# Designing a minibinder against a pyridoxamine 5'-phosphate oxidase domain protein

The target is a pyridoxamine 5'-phosphate oxidase N-terminal domain-containing protein from Acidobacteriota.

Target sequence: MARLPTKMKRFCDEQKLLRLAYVDRQGYPRVMPLWFVRLGEQFIVGTEASSIKWRHLRRRPKVGWVIDGGTQAEGYLGVSFWGTAEPVTDRRLHRRAFRALGMKYFGSTDHPTFLELYAQPESILIRLTPRRFFTWDYTS

Starting binder: MLTPDEQKEQRLAEEAVEAMERGDPEPLIALRRAYSESKDPREKAVLKRAIKRVIQTLKERMRQ

All structures and binding outcomes described here are computed, not measured.

## P25A + R32Q

P25A + R32Q, in binder helix 2, scores above the starting design, which has no reliable placement on the target. A25 now rests against target F106, and Q32 hydrogen-bonds to target H111 and T113. Removing proline may relax the backbone, and neutral glutamine may suit this polar patch, but neither effect is isolated. This variant becomes the current lead.

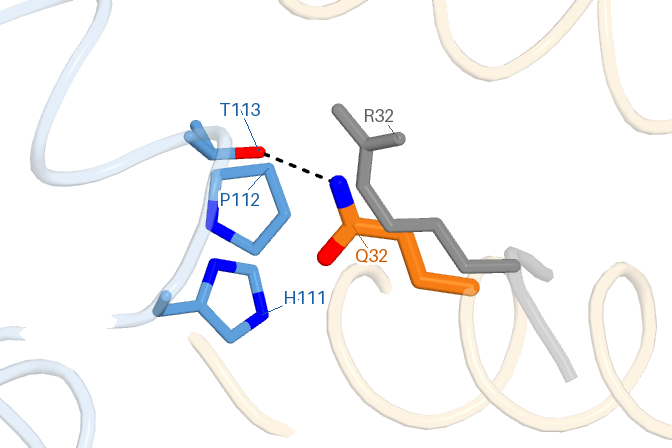
R32Q near target H111, P112 and T113, with the old side chain gray, the new one orange and target residues blue. Here and below, any dashes link polar atoms that lie close in one sampled model; the description keeps to bonds found in a majority of the models.

## R61A + R63H

R61A + R63H, in helix 3, comes out far behind in the prediction. In the current lead, binder R61 only grazes target M32 and K53, whereas R63 forms a salt bridge with target E48 and a backbone hydrogen bond with I52. The variant cannot be placed reliably. Shorter, mostly neutral histidine probably sacrifices the salt bridge, although R61A may contribute.

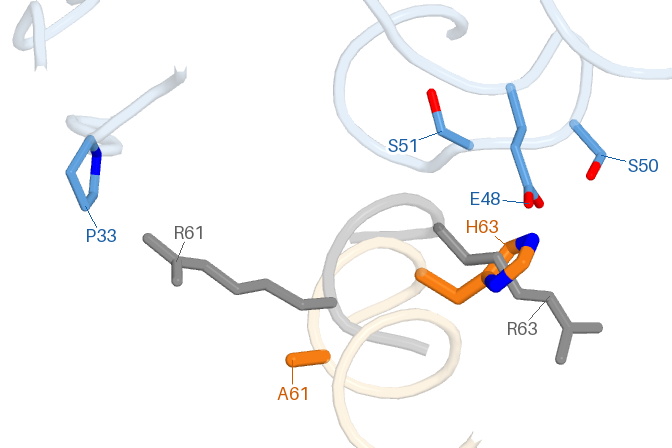
R61A + R63H laid onto the lead's pose, near target P33, E48, S50 and S51.

## M62F + Q64K

At the binder's C-terminus, M62F + Q64K scores about level with the current lead. M62 nestles among target T47, E48, L117 and Y118, and Q64 makes backbone hydrogen bonds with target I52 and K53. The variant docks differently: F62 meets target H111 and P112, while K64 finds no lasting partner. The replacements are not kept.

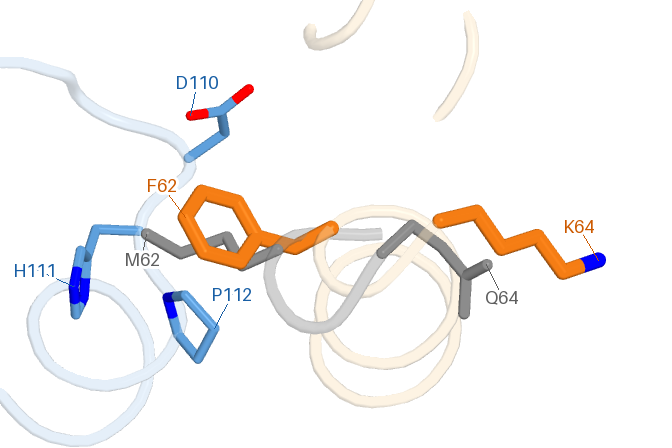
M62F + Q64K, with the old binder laid onto the new pose, near target D110, H111 and P112.

## I29D

I29D, in helix 2, leaves predicted binding essentially unchanged. Isoleucine brushes target F106 and H111, while aspartate hydrogen-bonds to H111. That gain may be offset elsewhere, since binder A25 loses its contact with target F106 and binder Q32 its bond to target T113. I29 stays.

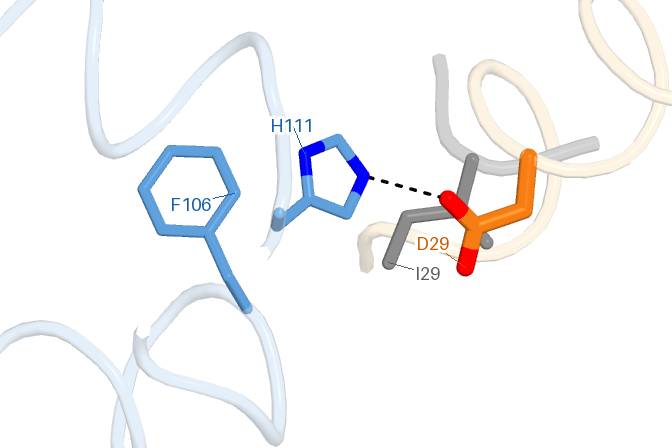
I29D beside target F106 and H111.

## K59H

K59H is predicted to impair binding severely. From helix 3, the lysine lies against target E116 and hydrogen-bonds to its backbone. With histidine, no dependable complex emerges, suggesting that lysine's reach and positive charge suit this acidic region.

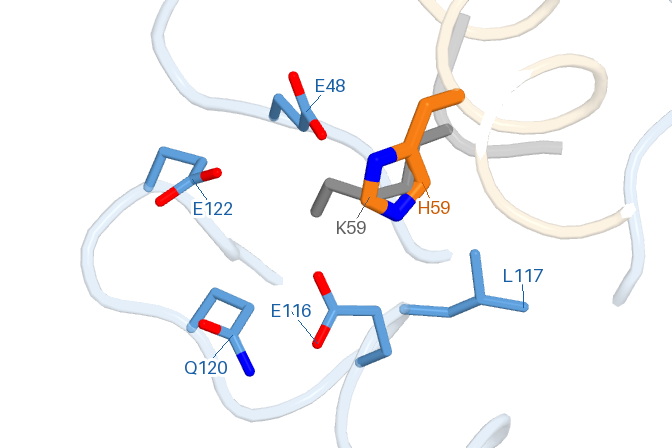
K59H laid onto the lead's pose, near target E48, E116, L117, Q120 and E122.

## L28F + I29T + R63H

L28F + I29T + R63H underperforms badly in silico. In the current lead, binder L28 leans on target T113, I29 skims target F106 and H111, and R63 pairs with target E48. The variant's placement is uncertain. R63H again accompanies a large drop, which points toward the salt bridge without excluding a cost from bulky F28.

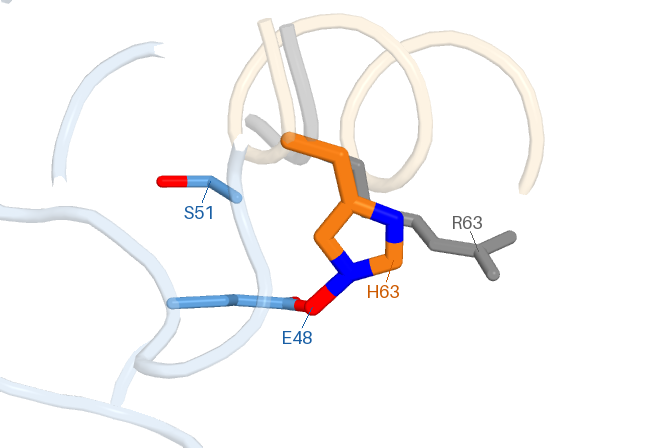
R63H beside target E48 and S51.

## Q64M

Q64M scores below the current lead. The terminal glutamine bonds to target I52 and K53 backbone to backbone, and the methionine variant lacks a convincing docked position. Methionine has the same backbone atoms, so these contacts do not explain the loss.

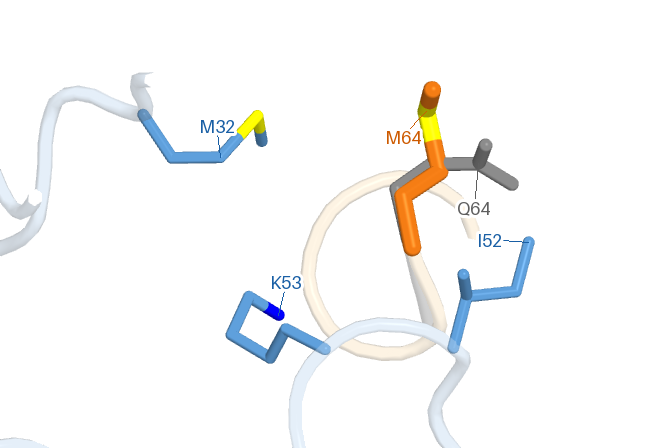
Q64M near target M32, I52 and K53.

## Q64V

With Q64V, the design falls far behind in the prediction. No reliable pose remains to support the terminal bonds to target I52 and K53. Valine branches close to the backbone and may disfavor the local conformation, though branching cannot account for methionine's result.

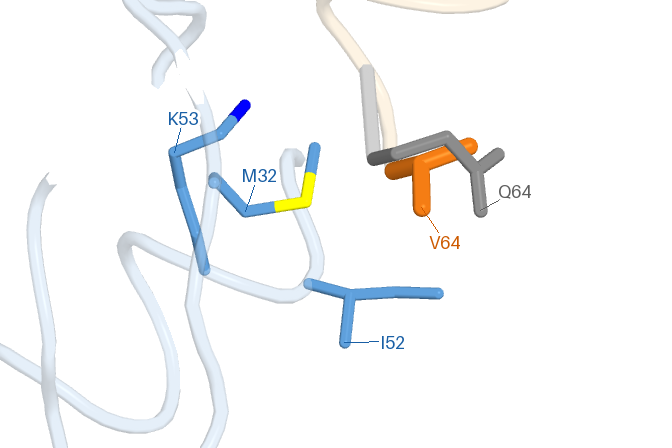
Q64V near target M32, I52 and K53.

## L28F + I29L + R63I

L28F + I29L + R63I scores far below the current lead. The replacements alter helix 2 where it faces target F106, H111 and T113, and docking becomes uncertain. Isoleucine also cannot reproduce arginine's salt bridge to target E48. Each variant lacking binder R63 has dropped sharply, but each carries other replacements, so its importance is an inference.

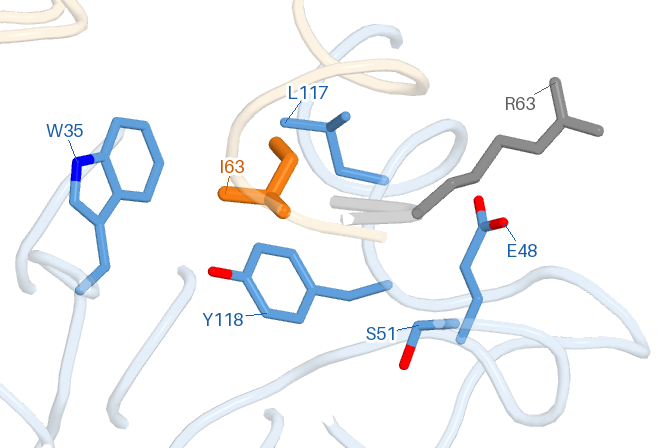
R63I laid onto the lead's pose, near target W35, E48, S51, L117 and Y118.

## Q64D

Q64D is predicted to impair binding greatly. The pose that holds binder Q64 against target I52 and K53 gives way to no clear alternative. Added negative charge may be unfavorable, but uncharged methionine and valine also fall behind. Glutamine appears preferred in this pose for reasons the backbone contacts leave unexplained.

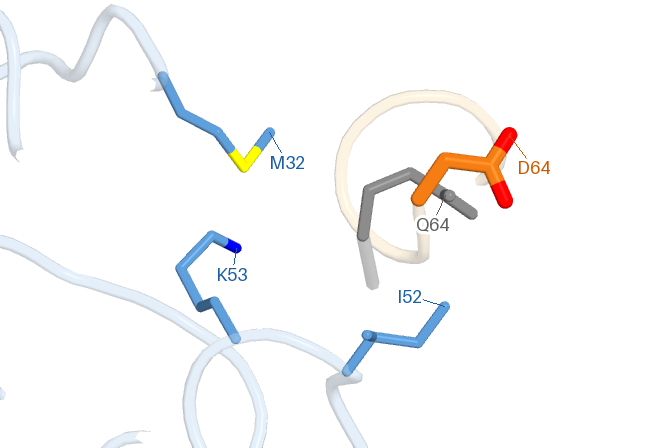
Q64D laid onto the lead's pose, near target M32, I52 and K53.

## I29T

On its own, I29T roughly ties with the current lead in silico and is not kept. Threonine retains a faint contact with target H111 and drops the one with F106. Binder position 29 seems tolerant, so the earlier loss with L28F + I29T + R63H more likely stems from the other replacements.

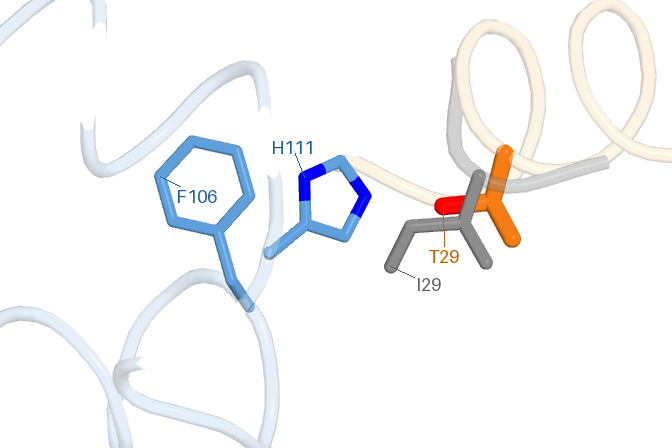
I29T beside target F106 and H111.

## E21D + A25L

E21D + A25L underperforms in silico. In helix 1, D21 grazes target L17 just as E21 does. The larger L25 reaches target Y105 as well as F106, but binder M20 loses its backbone hydrogen bond to target W35. Extra bulk may nudge the binder out of position, although the shorter aspartate could share responsibility.

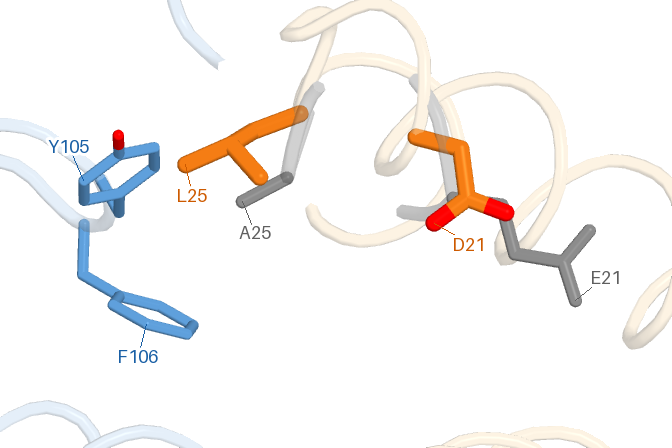
E21D + A25L, with target Y105 and F106.

## A25N + L58P + K59R

A25N + L58P + K59R comes out behind in the prediction. The original binder residues sit against target F106, L117 and E116, respectively, while the variant has no trustworthy placement. Proline may distort helix 3, and polar asparagine may suit the aromatic F106 poorly. Neither effect can be separated from that of K59R.

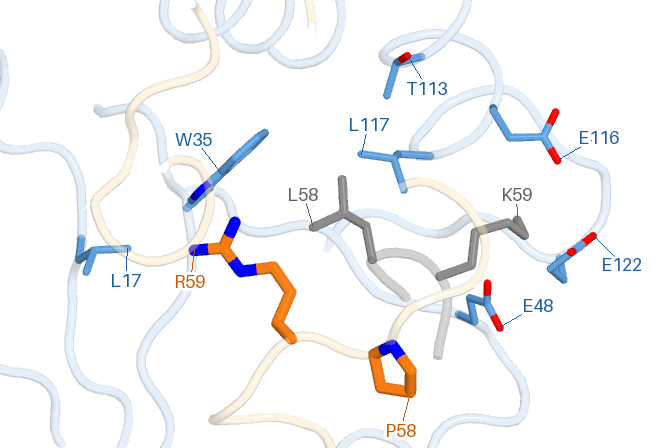
L58P + K59R laid onto the lead's pose, with target residues including E48, E116, L117 and E122.

## L58M

L58M, in helix 3, scores far above the current lead and takes its place. Both side chains press against target L117, and binder M20 actually loses contact with target F106. Flexible, unbranched methionine may fit the hydrophobic surface more comfortably, but the contacts alone do not explain so large a gain.

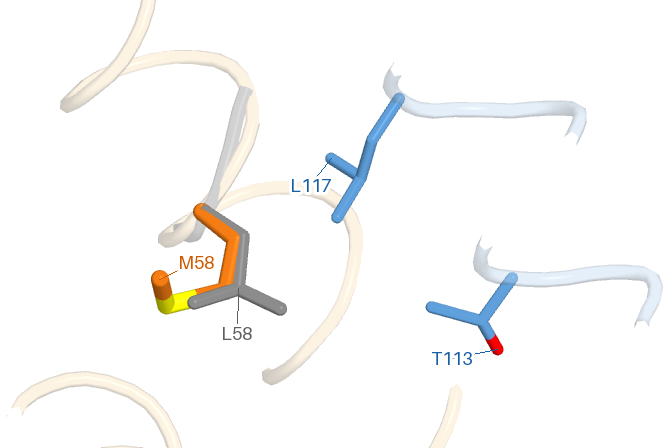
L58M beside target T113 and L117.

## I55V

I55V, also in helix 3, is predicted to improve binding. Valine keeps isoleucine's contact with target E116 and adds T113. Binder Q32 also settles against target H111, and binder K59 recovers the bond to the E116 backbone seen in an earlier lead. The smaller side chain may allow a closer approach. This variant becomes the current lead.

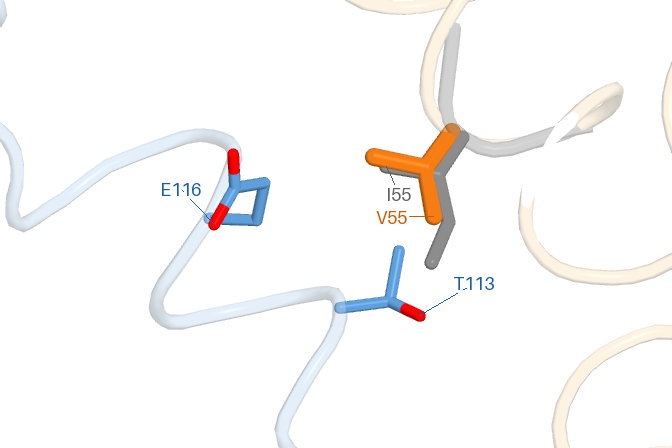
I55V beside target T113 and E116.

## E18A + L28A + S36E

E18A + L28A + S36E outperforms the current lead in silico and is carried forward. Binder positions 18, in helix 1, and 36, in helix 2, have no persistent target partner before or after. L28A trades contact with target T113 for a light touch on H111, and binder V55 also leaves T113. The contacts offer no clear explanation; reduced crowding or greater helix stability is possible, with no single replacement taking credit.

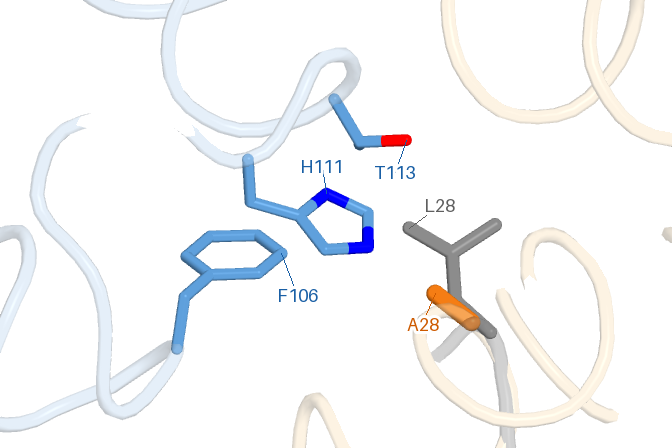
L28A near target F106, H111 and T113.

## R22K

R22K makes no appreciable difference to the prediction. From helix 1, either side chain only brushes target K16 and L17, so a swap that preserves charge plausibly matters little. R22 stays.

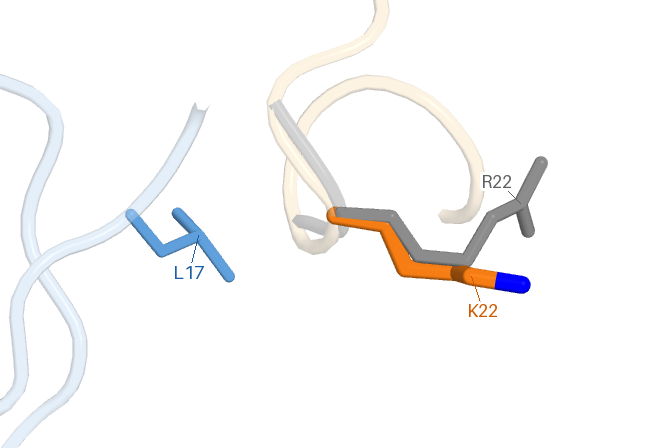
R22K beside target L17.

## The final design and what the target favors

The best design carries E18A + P25A + L28A + R32Q + S36E + I55V + L58M. It scores far above the start, and its interface is confidently predicted.

Final binder: MLTPDEQKEQRLAEEAVAAMERGDAEPAIALQRAYEESKDPREKAVLKRAIKRVVQTMKERMRQ

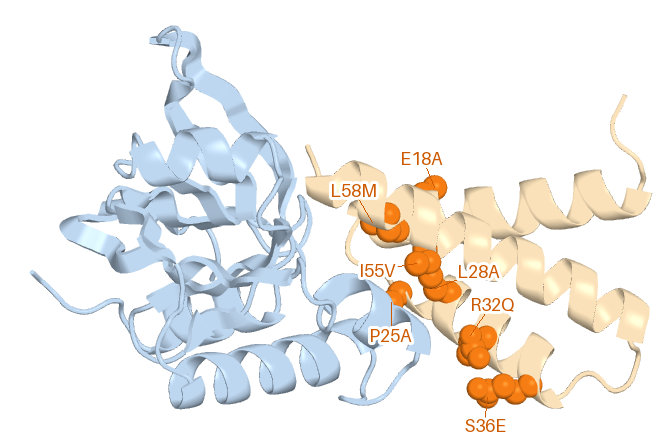
The final complex, with the target pale blue, the binder pale orange and side chains that differ from the start as orange spheres.

The predictions favor an interface built mainly on binder helix 3 and its tail. Flexible hydrophobic side chains suit the center, with M58 on target L117 and M62 among target T47, L117 and Y118, while compact V55 meets target E116. Long, positive side chains match the nearby acids: K59 forms salt bridges with target E48 and E122, and R63 with E48. Binder residues 62 to 64 add backbone hydrogen bonds to target T47, I52 and K53.

The other helices provide support, with binder M20 on target W35, small A25 and the more tolerant I29 on target F106, and neutral, polar Q32 against target H111 and P112. Alanine is compatible with binder position 28.

The predictions argue against histidine at binder position 59 and methionine, valine or aspartate in place of Q64. More tentatively, because the evidence comes from combined replacements, they also disfavor removing R63, placing leucine or asparagine at 25 or phenylalanine at 28, and putting proline into helix 3.